# Editing a nanobody against GldH

How does one binder satisfy a surface where hydrophobic side chains, charged groups and open backbone lie side by side? That is the problem posed by this site on GldH, a gliding motility lipoprotein from Sunxiuqinia. Covering nonpolar atoms is generally favorable, but any polar group that loses its water needs a new partner.

Target sequence: MRNLIHIFVSLLLLVGCDTNRAYEDYKTIDPSGWNKDSVAQFDVNVPEIGQPYNIYINVRNKGNYPNSNLWLFMEIQEPEGKLLTDTIEYILAEKSGKWRGSGIGDLFDNQFIYRKNVVFEKDGTYQFRIQQGMRTETLKGIHDIGLRIEKLNN

Starting nanobody: QVQLVESGGGSVQAGGSLRLSCAASGVTSSIYMMGWFRQAPGKQREFVAAIRTSTGTTYYADSVKGRFTITRDNAKNTMYLQMDSLKPEDTAVYYCNALVDEGIWNYDLYWGQGTQVTVSS

Folding the sequences together gives this model.
Amino acid sequence: MRNLIHIFVSLLLLVGCDTNRAYEDYKTIDPSGWNKDSVAQFDVNVPEIGQPYNIYINVRNKGNYPNSNLWLFMEIQEPEGKLLTDTIEYILAEKSGKWRGSGIGDLFDNQFIYRKNVVFEKDGTYQFRIQQGMRTETLKGIHDIGLRIEKLNN
Amino acid sequence: QVQLVESGGGSVQAGGSLRLSCAASGVTSSIYMMGWFRQAPGKQREFVAAIRTSTGTTYYADSVKGRFTITRDNAKNTMYLQMDSLKPEDTAVYYCNALVDEGIWNYDLYWGQGTQVTVSS
């Protein structure tokens, strides 16, 4: 009985894979803070040319984050191609001060849409570079910054 | 409202040819890219071919390179897929799609209803 339960649990774990994930990675920010010149870089090998994807920015903030918003500077370097630059604002807290993120303890997970229905037209590695844009030398209260690229459901 | 209508599906013997068409209507913004995808029973939808409308640049899945040709009639807002040297493994429902430009890397995605292609051995 017990051995059959372990076999079934193992098989169930194998079925639980995230089939839509094309890329996901996180960078932990220095505990002393995110310096304005510190770049979080994500090297993305093209998952499949011609397929549309959604791109998300993941932010894990601590409860001591001093602002309700987060500005990010984005650079996207195409393989042997264009450099795309962008400045984005995300809202981490309600007007009441309640954190919008979900999580355990003092960490709040946020997943923000960055771009919709993107088709990667060039084969190779795309470099995504993210810097904090809060106009402070060292920003405290951001634990992780992440990039997720997800194949679209119908 | 954007609508995509496929036509030209059917049944052929292996080695035969078919030509699919996809007509786009109701588009108020620029179409960035049009493409063909296919889905065989029990499989995920897979990329077949695409065309960038502004440059005419074409893209093909490795499985169809040299056998399939995508083209576009700019005047009619219609895309075509010429499928030659068809194999039984090309059997699928073929869908066209269109990416309508809402900004850099921010597109609205539209799909057609699909057309059946069946290739008999």
């Amino acid at each position: 009985m017990r051995n059959l339960i372990h076999i079934f649990v193992s098989l169930l774990l194998l079925v639980g894979c995230d089939t839509n994930r094309a890329y996901e990675d996180y960078k932990t920010i220095d505990p002393s803070g995110w310096n304005k010149d510190s770049v979080a870089q994500f090297d993305v090998n093209v998952p499949e040319i011609g397929q549309p994807y959604n791109i998300y920015i993941n932010v894990r903030n601590k409860g001591n984050y001093p602002n309700s918003n987060l500005w990010l500077f984005m650079e996207i370097q195409e393989p042997e191609g264009k450099l795309l630059t962008d400045t984005i604002e995300y809202i981490l807290a309600e007007k009441s001060g309640k954190w919008r993120g979900s999580g355990i303890g003092d960490l709040f997970d946020n997943q923000f849409i960055y771009r919709k229905n993107v088709v990667f037209e060039k084969d190779g590695t795309y470099q995504f570079r993210i810097q904090q844009g809060m106009r402070t030398e060292t920003l405290k209260g951001i634990h992780d910054i992440g990039l997720r690229i997800e194949k679209l459901n119908n | 409202q954007v609508q995509l209508v496929e036509s030209g599906g059917g049944s052929v013997q292996a080695g035969g040819s078919l030509r699919l068409s996809c007509a786009a209507s109701g588009v108020t913004s620029s179409i960035y890219m049009m493409g063909w995808f296919r889905q065989a029973p029990g499989k995920q939808r897979e990329f077949v071919a695409a065309i960038r409308t502004s440059t005419g640049t074409t893209y093909y899945a490795d499985s169809v390179k040299g056998r399939f040709t995508i083209t576009r009639d700019n005047a009619k807002n219609t895309m075509y897929l010429q499928m030659d040297s068809l194999k039984p493994e090309d059997t699928a429902v073929y869908y066209c799609n269109a990416l309508v430009d809402e900004g850099i890397w921010n597109y609205d995605l539209y799909w057609g209803q699909g057309t059946q292609v069946t290739v008999s051995s």

The structures and binding effects described here are all computed predictions, not laboratory measurements. Numbering runs sequentially along each chain and follows no antibody scheme. Residues belong to the nanobody unless marked as the target's.

At the start, CDR3 lies along the target strand from Arg115 to Val118 and sets Trp105 into a hydrophobic patch. Tyr32 in CDR1 and Arg52 and Tyr59 in CDR2 converge on target Glu121, in a loop, while framework phenylalanines cover the target loop from Ile49 to Pro52. Each step edits the best design so far, called the parent, and is compared with it.

Step 1. Editing leucine 99 to valine, isoleucine 104 to leucine and asparagine 106 to aspartate, all in CDR3, greatly reduces predicted binding. In the parent, Leu99 rests on target Val119 and Ile104 on target Leu84, while Asn106 is peripheral. The variant has no reliable bound structure, so the cause is unresolved, and the parent stays.

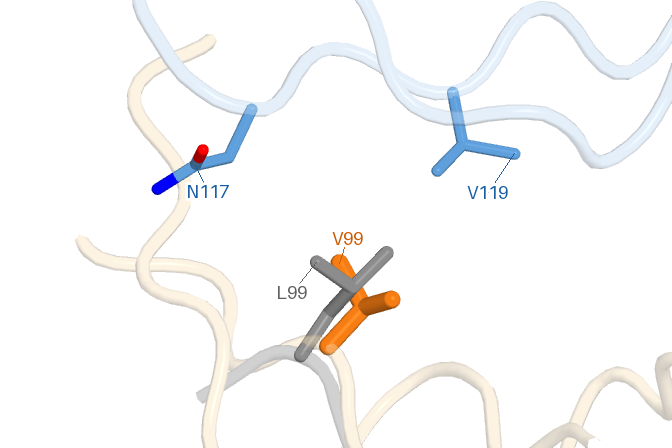
Leucine 99 to valine beside target Asn117 and Val119, with the old side chain gray, the new one orange and target residues blue. Dashes in these pictures mark polar contacts in a single prediction; some don't hold up in repeat predictions, and the text doesn't count them.

Step 2. With leucine 99 to aspartate and leucine 109 to isoleucine, predicted affinity falls sharply, and both edits are dropped. The parent's Leu109, in CDR3, touches target Pro52 and Asn117. No credible complex emerges, but a carboxylate beside the nonpolar target Val119 is a plausible liability.

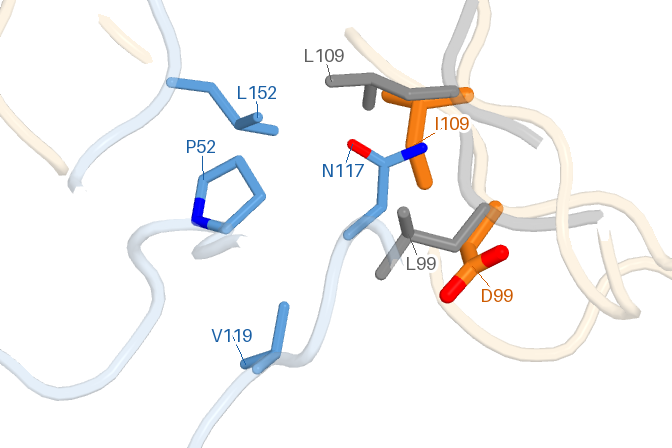
Leucine 109 to isoleucine and leucine 99 to aspartate, with target Pro52, Asn117, Val119 and Leu152.

Step 3. Tyrosine 59 to phenylalanine with glutamate 102 to glutamine outperforms the parent in silico and replaces it. Without its hydroxyl, residue 59 loses a hydrogen bond to target Glu121, but the ring still touches that residue and adds target Ile49 and Gly50. Residue 102, in CDR3, makes no lasting contact in either form, though removing its charge could also contribute.

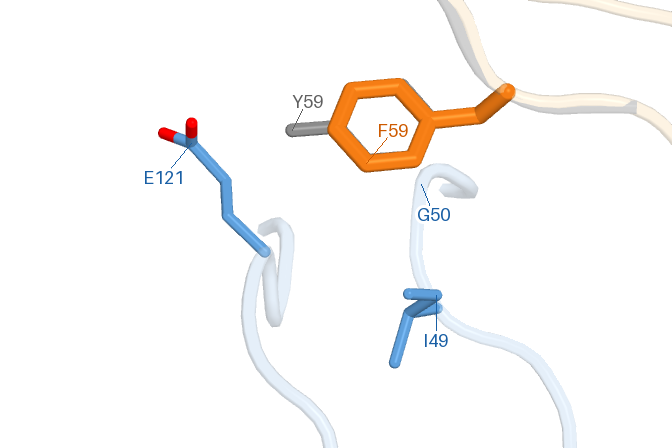
Tyrosine 59 to phenylalanine, with target Ile49, Gly50 and Glu121.

Step 4. Phenylalanine 59 to lysine, tyrosine 107 to serine and aspartate 108 to threonine are together strongly disfavored by the calculation and discarded. The variant cannot be placed with confidence. Asp108 only grazes the target in this parent, so the likelier cost is losing two rings: Phe59, and CDR3's Tyr107, which lies against target Asn117.

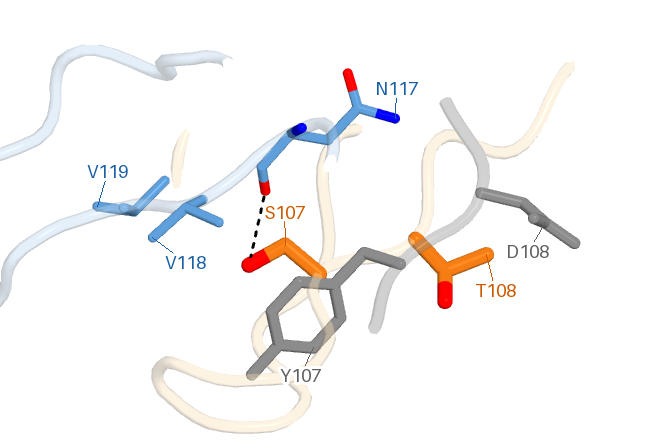
Tyrosine 107 to serine and aspartate 108 to threonine, with target Asn117, Val118 and Val119.

Step 5. Tyrosine 32 to asparagine plus tryptophan 105 to asparagine is predicted to impair binding severely, so the parent stands. Tyr32 normally touches target Val119 and hydrogen-bonds to target Glu121, while Trp105 meets target residues including Ile55, Ile76, Leu84 and Phe128. Short amides probably cannot reach as far, but no dependable structure shows which loss matters.

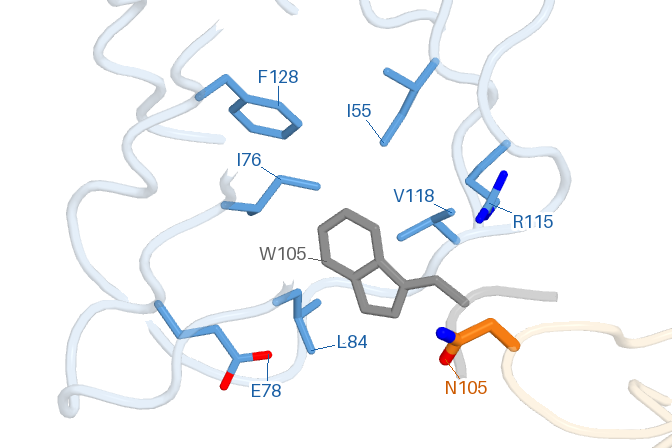
Tryptophan 105 to asparagine, with target Ile55, Ile76, Leu84, Val118 and Phe128.

Step 6. After methionine 33 to alanine, arginine 52 to histidine and tyrosine 107 to threonine, predicted binding is much reduced, and none is kept. All three shorten contacting side chains: Met33 in CDR1 touches target Val119, Arg52 forms a salt bridge with target Glu121, and Tyr107 covers target Asn117. The variant's placement is too uncertain to interpret.

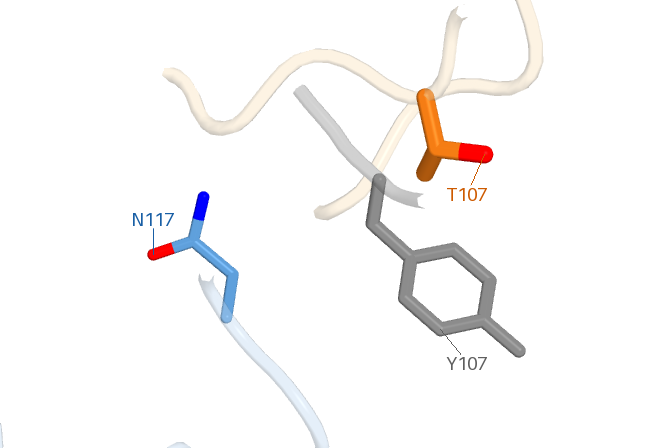
Tyrosine 107 to threonine, with target Asn117.

Step 7. Phenylalanine 59 to histidine leaves predicted binding essentially unchanged. Histidine keeps contact with target Ile49, loses target Gly50 and restores a hydrogen bond to target Glu121. The polar gain may simply offset weaker nonpolar packing, and phenylalanine stays.

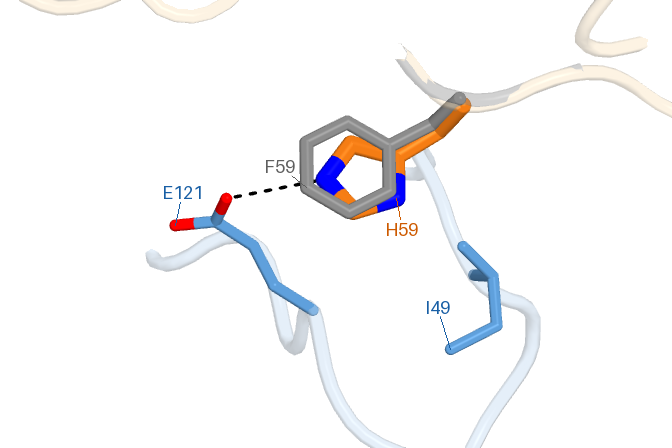
Phenylalanine 59 to histidine, with target Ile49 and Glu121.

Step 8. With arginine 52 to asparagine, phenylalanine 59 to methionine and leucine 109 to isoleucine, predicted affinity rises, giving a new parent. Asn52 offers target Glu121 a neutral hydrogen bond in place of the salt bridge, Met59 trades target Gly50 for Val119, and Ile109 reaches target Pro52 as well as Asn117. The salt bridge appears dispensable, though no single edit can take the credit.

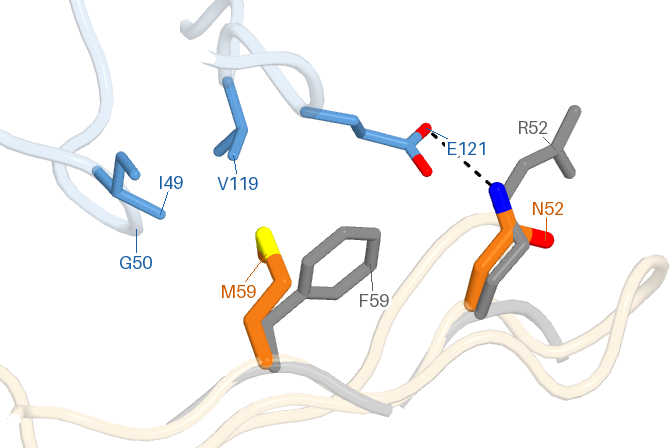
Phenylalanine 59 to methionine and arginine 52 to asparagine, with target Ile49, Gly50, Val119 and Glu121.

Step 9. Asparagine 52 to leucine with leucine 99 to proline underperforms badly in silico and is set aside. Leucine cannot hydrogen-bond to target Glu121 as Asn52 does, and proline may distort the backbone where Leu99 meets target Val119. Both reasons are inferences, since no trustworthy complex is obtained.

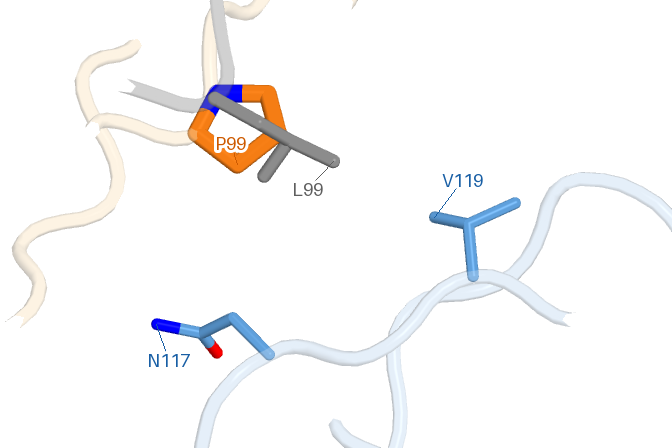
Leucine 99 to proline, with target Asn117 and Val119.

Step 10. On editing tryptophan 105 to glycine, predicted binding is about the same, and the parent is retained. The indole's broad contact with the hydrophobic patch disappears. Meanwhile Tyr32 and Asn106 gain hydrogen bonds to the target backbone at Val119 and Lys116, respectively, and Tyr107 reaches target Val118. These adjustments may compensate, a reminder that a residue with many contacts can still be replaceable.

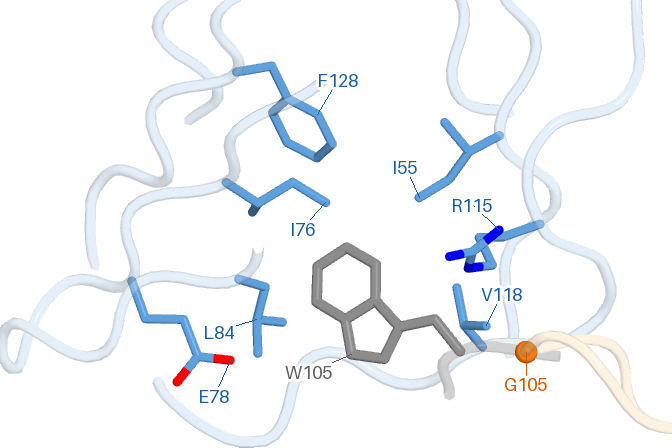
Tryptophan 105 to glycine, with target Ile55, Ile76, Leu84, Arg115, Val118 and Phe128.

Step 11. Tyrosine 32 to arginine, tyrosine 107 to methionine and aspartate 108 to serine make predicted affinity fall steeply and are not carried forward. They remove the phenol that bonds to target Glu121, the ring on target Asn117 and this parent's salt bridge to target Lys116. Arginine might seem a natural partner for the glutamate, but no convincing bound arrangement results.

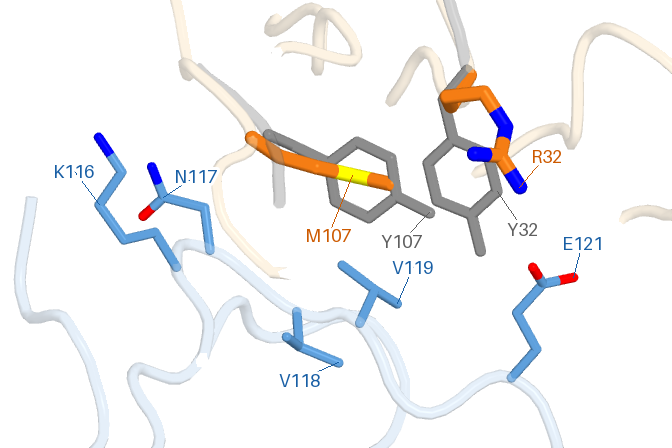
Tyrosine 107 to methionine and tyrosine 32 to arginine, with target Lys116, Asn117, Val119 and Glu121.

Step 12. The combination of tyrosine 32 to asparagine, asparagine 52 to histidine and methionine 59 to threonine is heavily disfavored by the calculation, leaving the parent in place. All three parent residues contact target Glu121. Changing them together may dismantle its surroundings, although the variant's own contacts cannot be established.

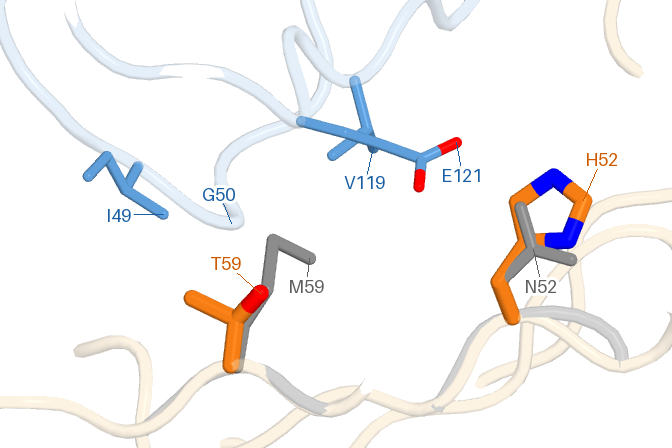
Methionine 59 to threonine and asparagine 52 to histidine, with target Ile49, Gly50, Val119 and Glu121.

Step 13. Leucine 99 to serine is predicted to impair binding greatly and is rejected. Serine loses leucine's contact with target Val119 and finds no stable substitute. Elsewhere, Phe47 leaves target Ile49, and Trp105 loses its backbone hydrogen bond with target Lys116. This single edit suggests that nonpolar bulk at position 99 helps seat the wider interface.

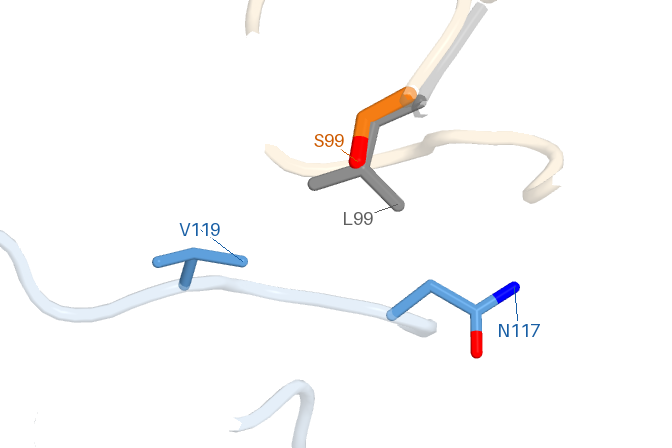
Leucine 99 to serine, with target Asn117 and Val119.

Step 14. Methionine 59 to phenylalanine improves predicted binding, and the variant becomes the parent. The ring lies against target Ile49, Gly50 and Glu121, while Tyr32 picks up target Val119 and Phe47 target Gln51. A flat ring may fit especially well against glycine's exposed backbone. The gain comes despite framework Asp62 approaching the like-charged target Glu48, and implies that step 8 owes its advance to one or both of its other edits.

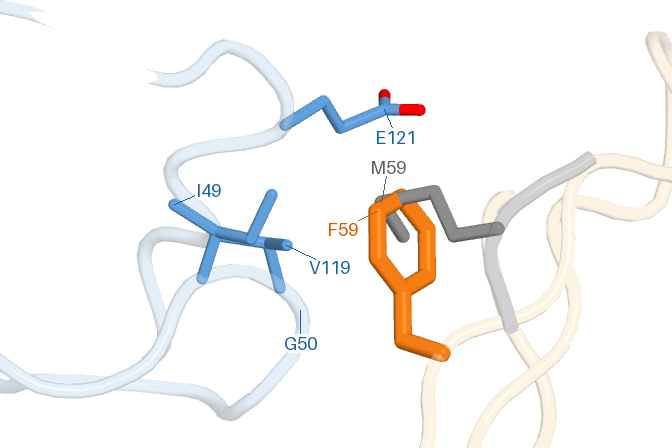
Methionine 59 to phenylalanine, with target Ile49, Gly50, Val119 and Glu121.

Step 15. A variant with alanine 50 to threonine, isoleucine 104 to leucine and aspartate 108 to methionine underperforms in silico and is dropped. Thr50, in CDR2, makes fuller contact with target Gly50, and residue 108 remains marginal. Leu104 keeps the backbone hydrogen bond to target Arg115 but loses target Leu84, which may contribute, as may Tyr32 slipping off target Val119.

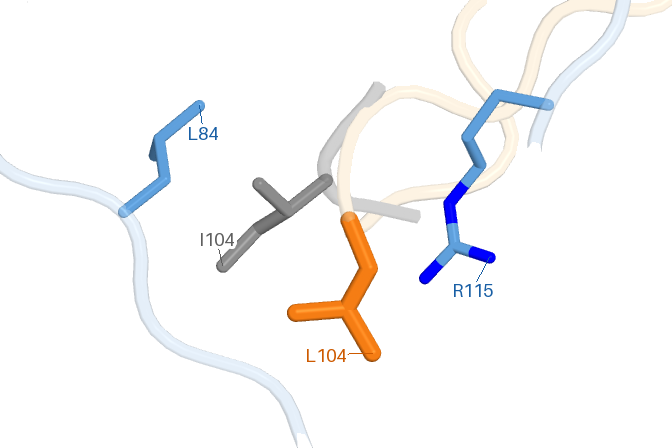
Isoleucine 104 to leucine, with target Leu84 and Arg115.

Step 16. With alanine 50 to glycine, predicted binding is sharply reduced, so alanine stays. Its methyl group only brushes target Gly50, and the contacts do not explain so large an effect. Glycine may loosen the nanobody's own structure.

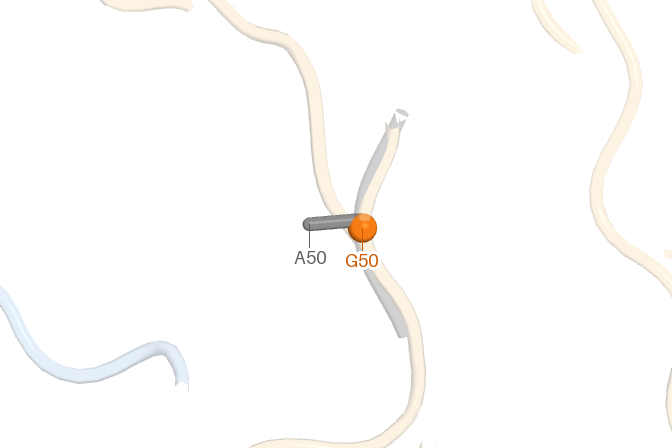
Alanine 50 to glycine, with no target residue near enough to draw.

Step 17. Tyrosine 32 to asparagine with tyrosine 107 to arginine is disfavored by the calculation, and the parent holds. Asn32 reaches neither target Val119 nor target Glu121. Arg107 makes backbone hydrogen bonds with target Lys116 and Asn117 but lacks the ring's packing on the latter. Either loss could account for the decline.

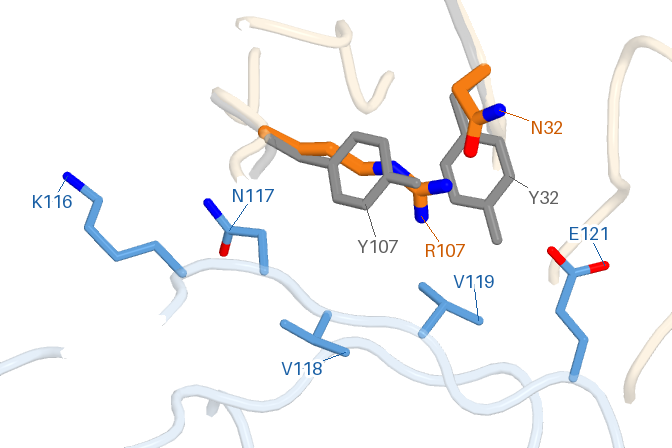
Tyrosine 107 to arginine and tyrosine 32 to asparagine, with target Lys116, Asn117, Val119 and Glu121.

Step 18. After leucine 99 to proline, predicted affinity falls far below the parent's, and the edit is discarded. Leu99 here lies against target Asn117, whereas the variant has no well-defined binding position. Proline is thus damaging without the companion edit of step 9, perhaps because it shortens the side chain's reach and removes a backbone hydrogen-bond donor.

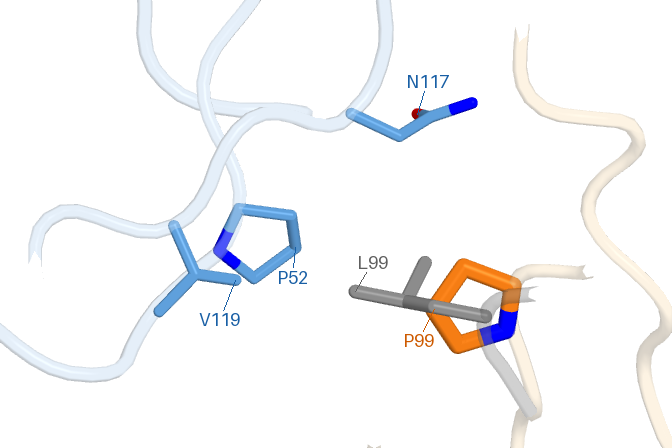
Leucine 99 to proline, with target Pro52, Asn117 and Val119.

The best design is the one from step 14, which far outperforms the start in silico and has a confidently modelled interface. It carries arginine 52 to asparagine, tyrosine 59 to phenylalanine, glutamate 102 to glutamine and leucine 109 to isoleucine.

Final nanobody: QVQLVESGGGSVQAGGSLRLSCAASGVTSSIYMMGWFRQAPGKQREFVAAINTSTGTTFYADSVKGRFTITRDNAKNTMYLQMDSLKPEDTAVYYCNALVDQGIWNYDIYWGQGTQVTVSS

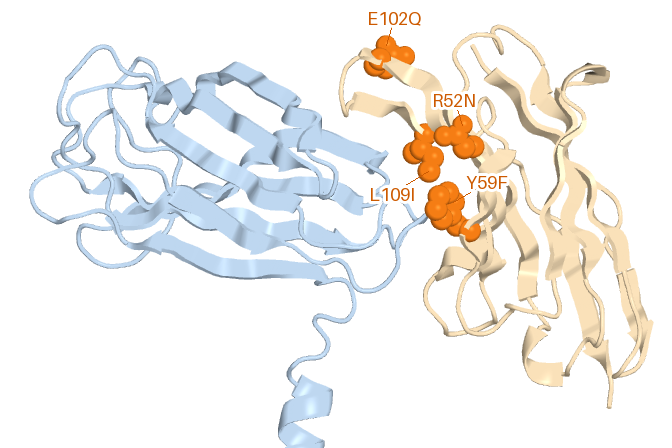
The final complex, with the target pale blue, the nanobody pale orange and side chains that differ from the start as orange spheres.

The predictions favor a binder that combines nonpolar packing with neutral hydrogen bonds. The clearest preferences are leucine at 99, beside target Asn117 and Val119, alanine over glycine at 50, and an aromatic ring at 59 against target Ile49 and Glu121, where phenylalanine and histidine fare similarly. Tyr32 and Asn52 supply hydrogen bonds to target Glu121, while Met33, Ile104, Tyr107 and Ile109 add packing, though the evidence for these comes only from combined edits. Trp105 covers the hydrophobic patch, yet glycine there is predicted to do about as well. The calculations argue against small polar residues or proline at 99, glycine at 50, and combinations that strip away Tyr32 or Tyr107.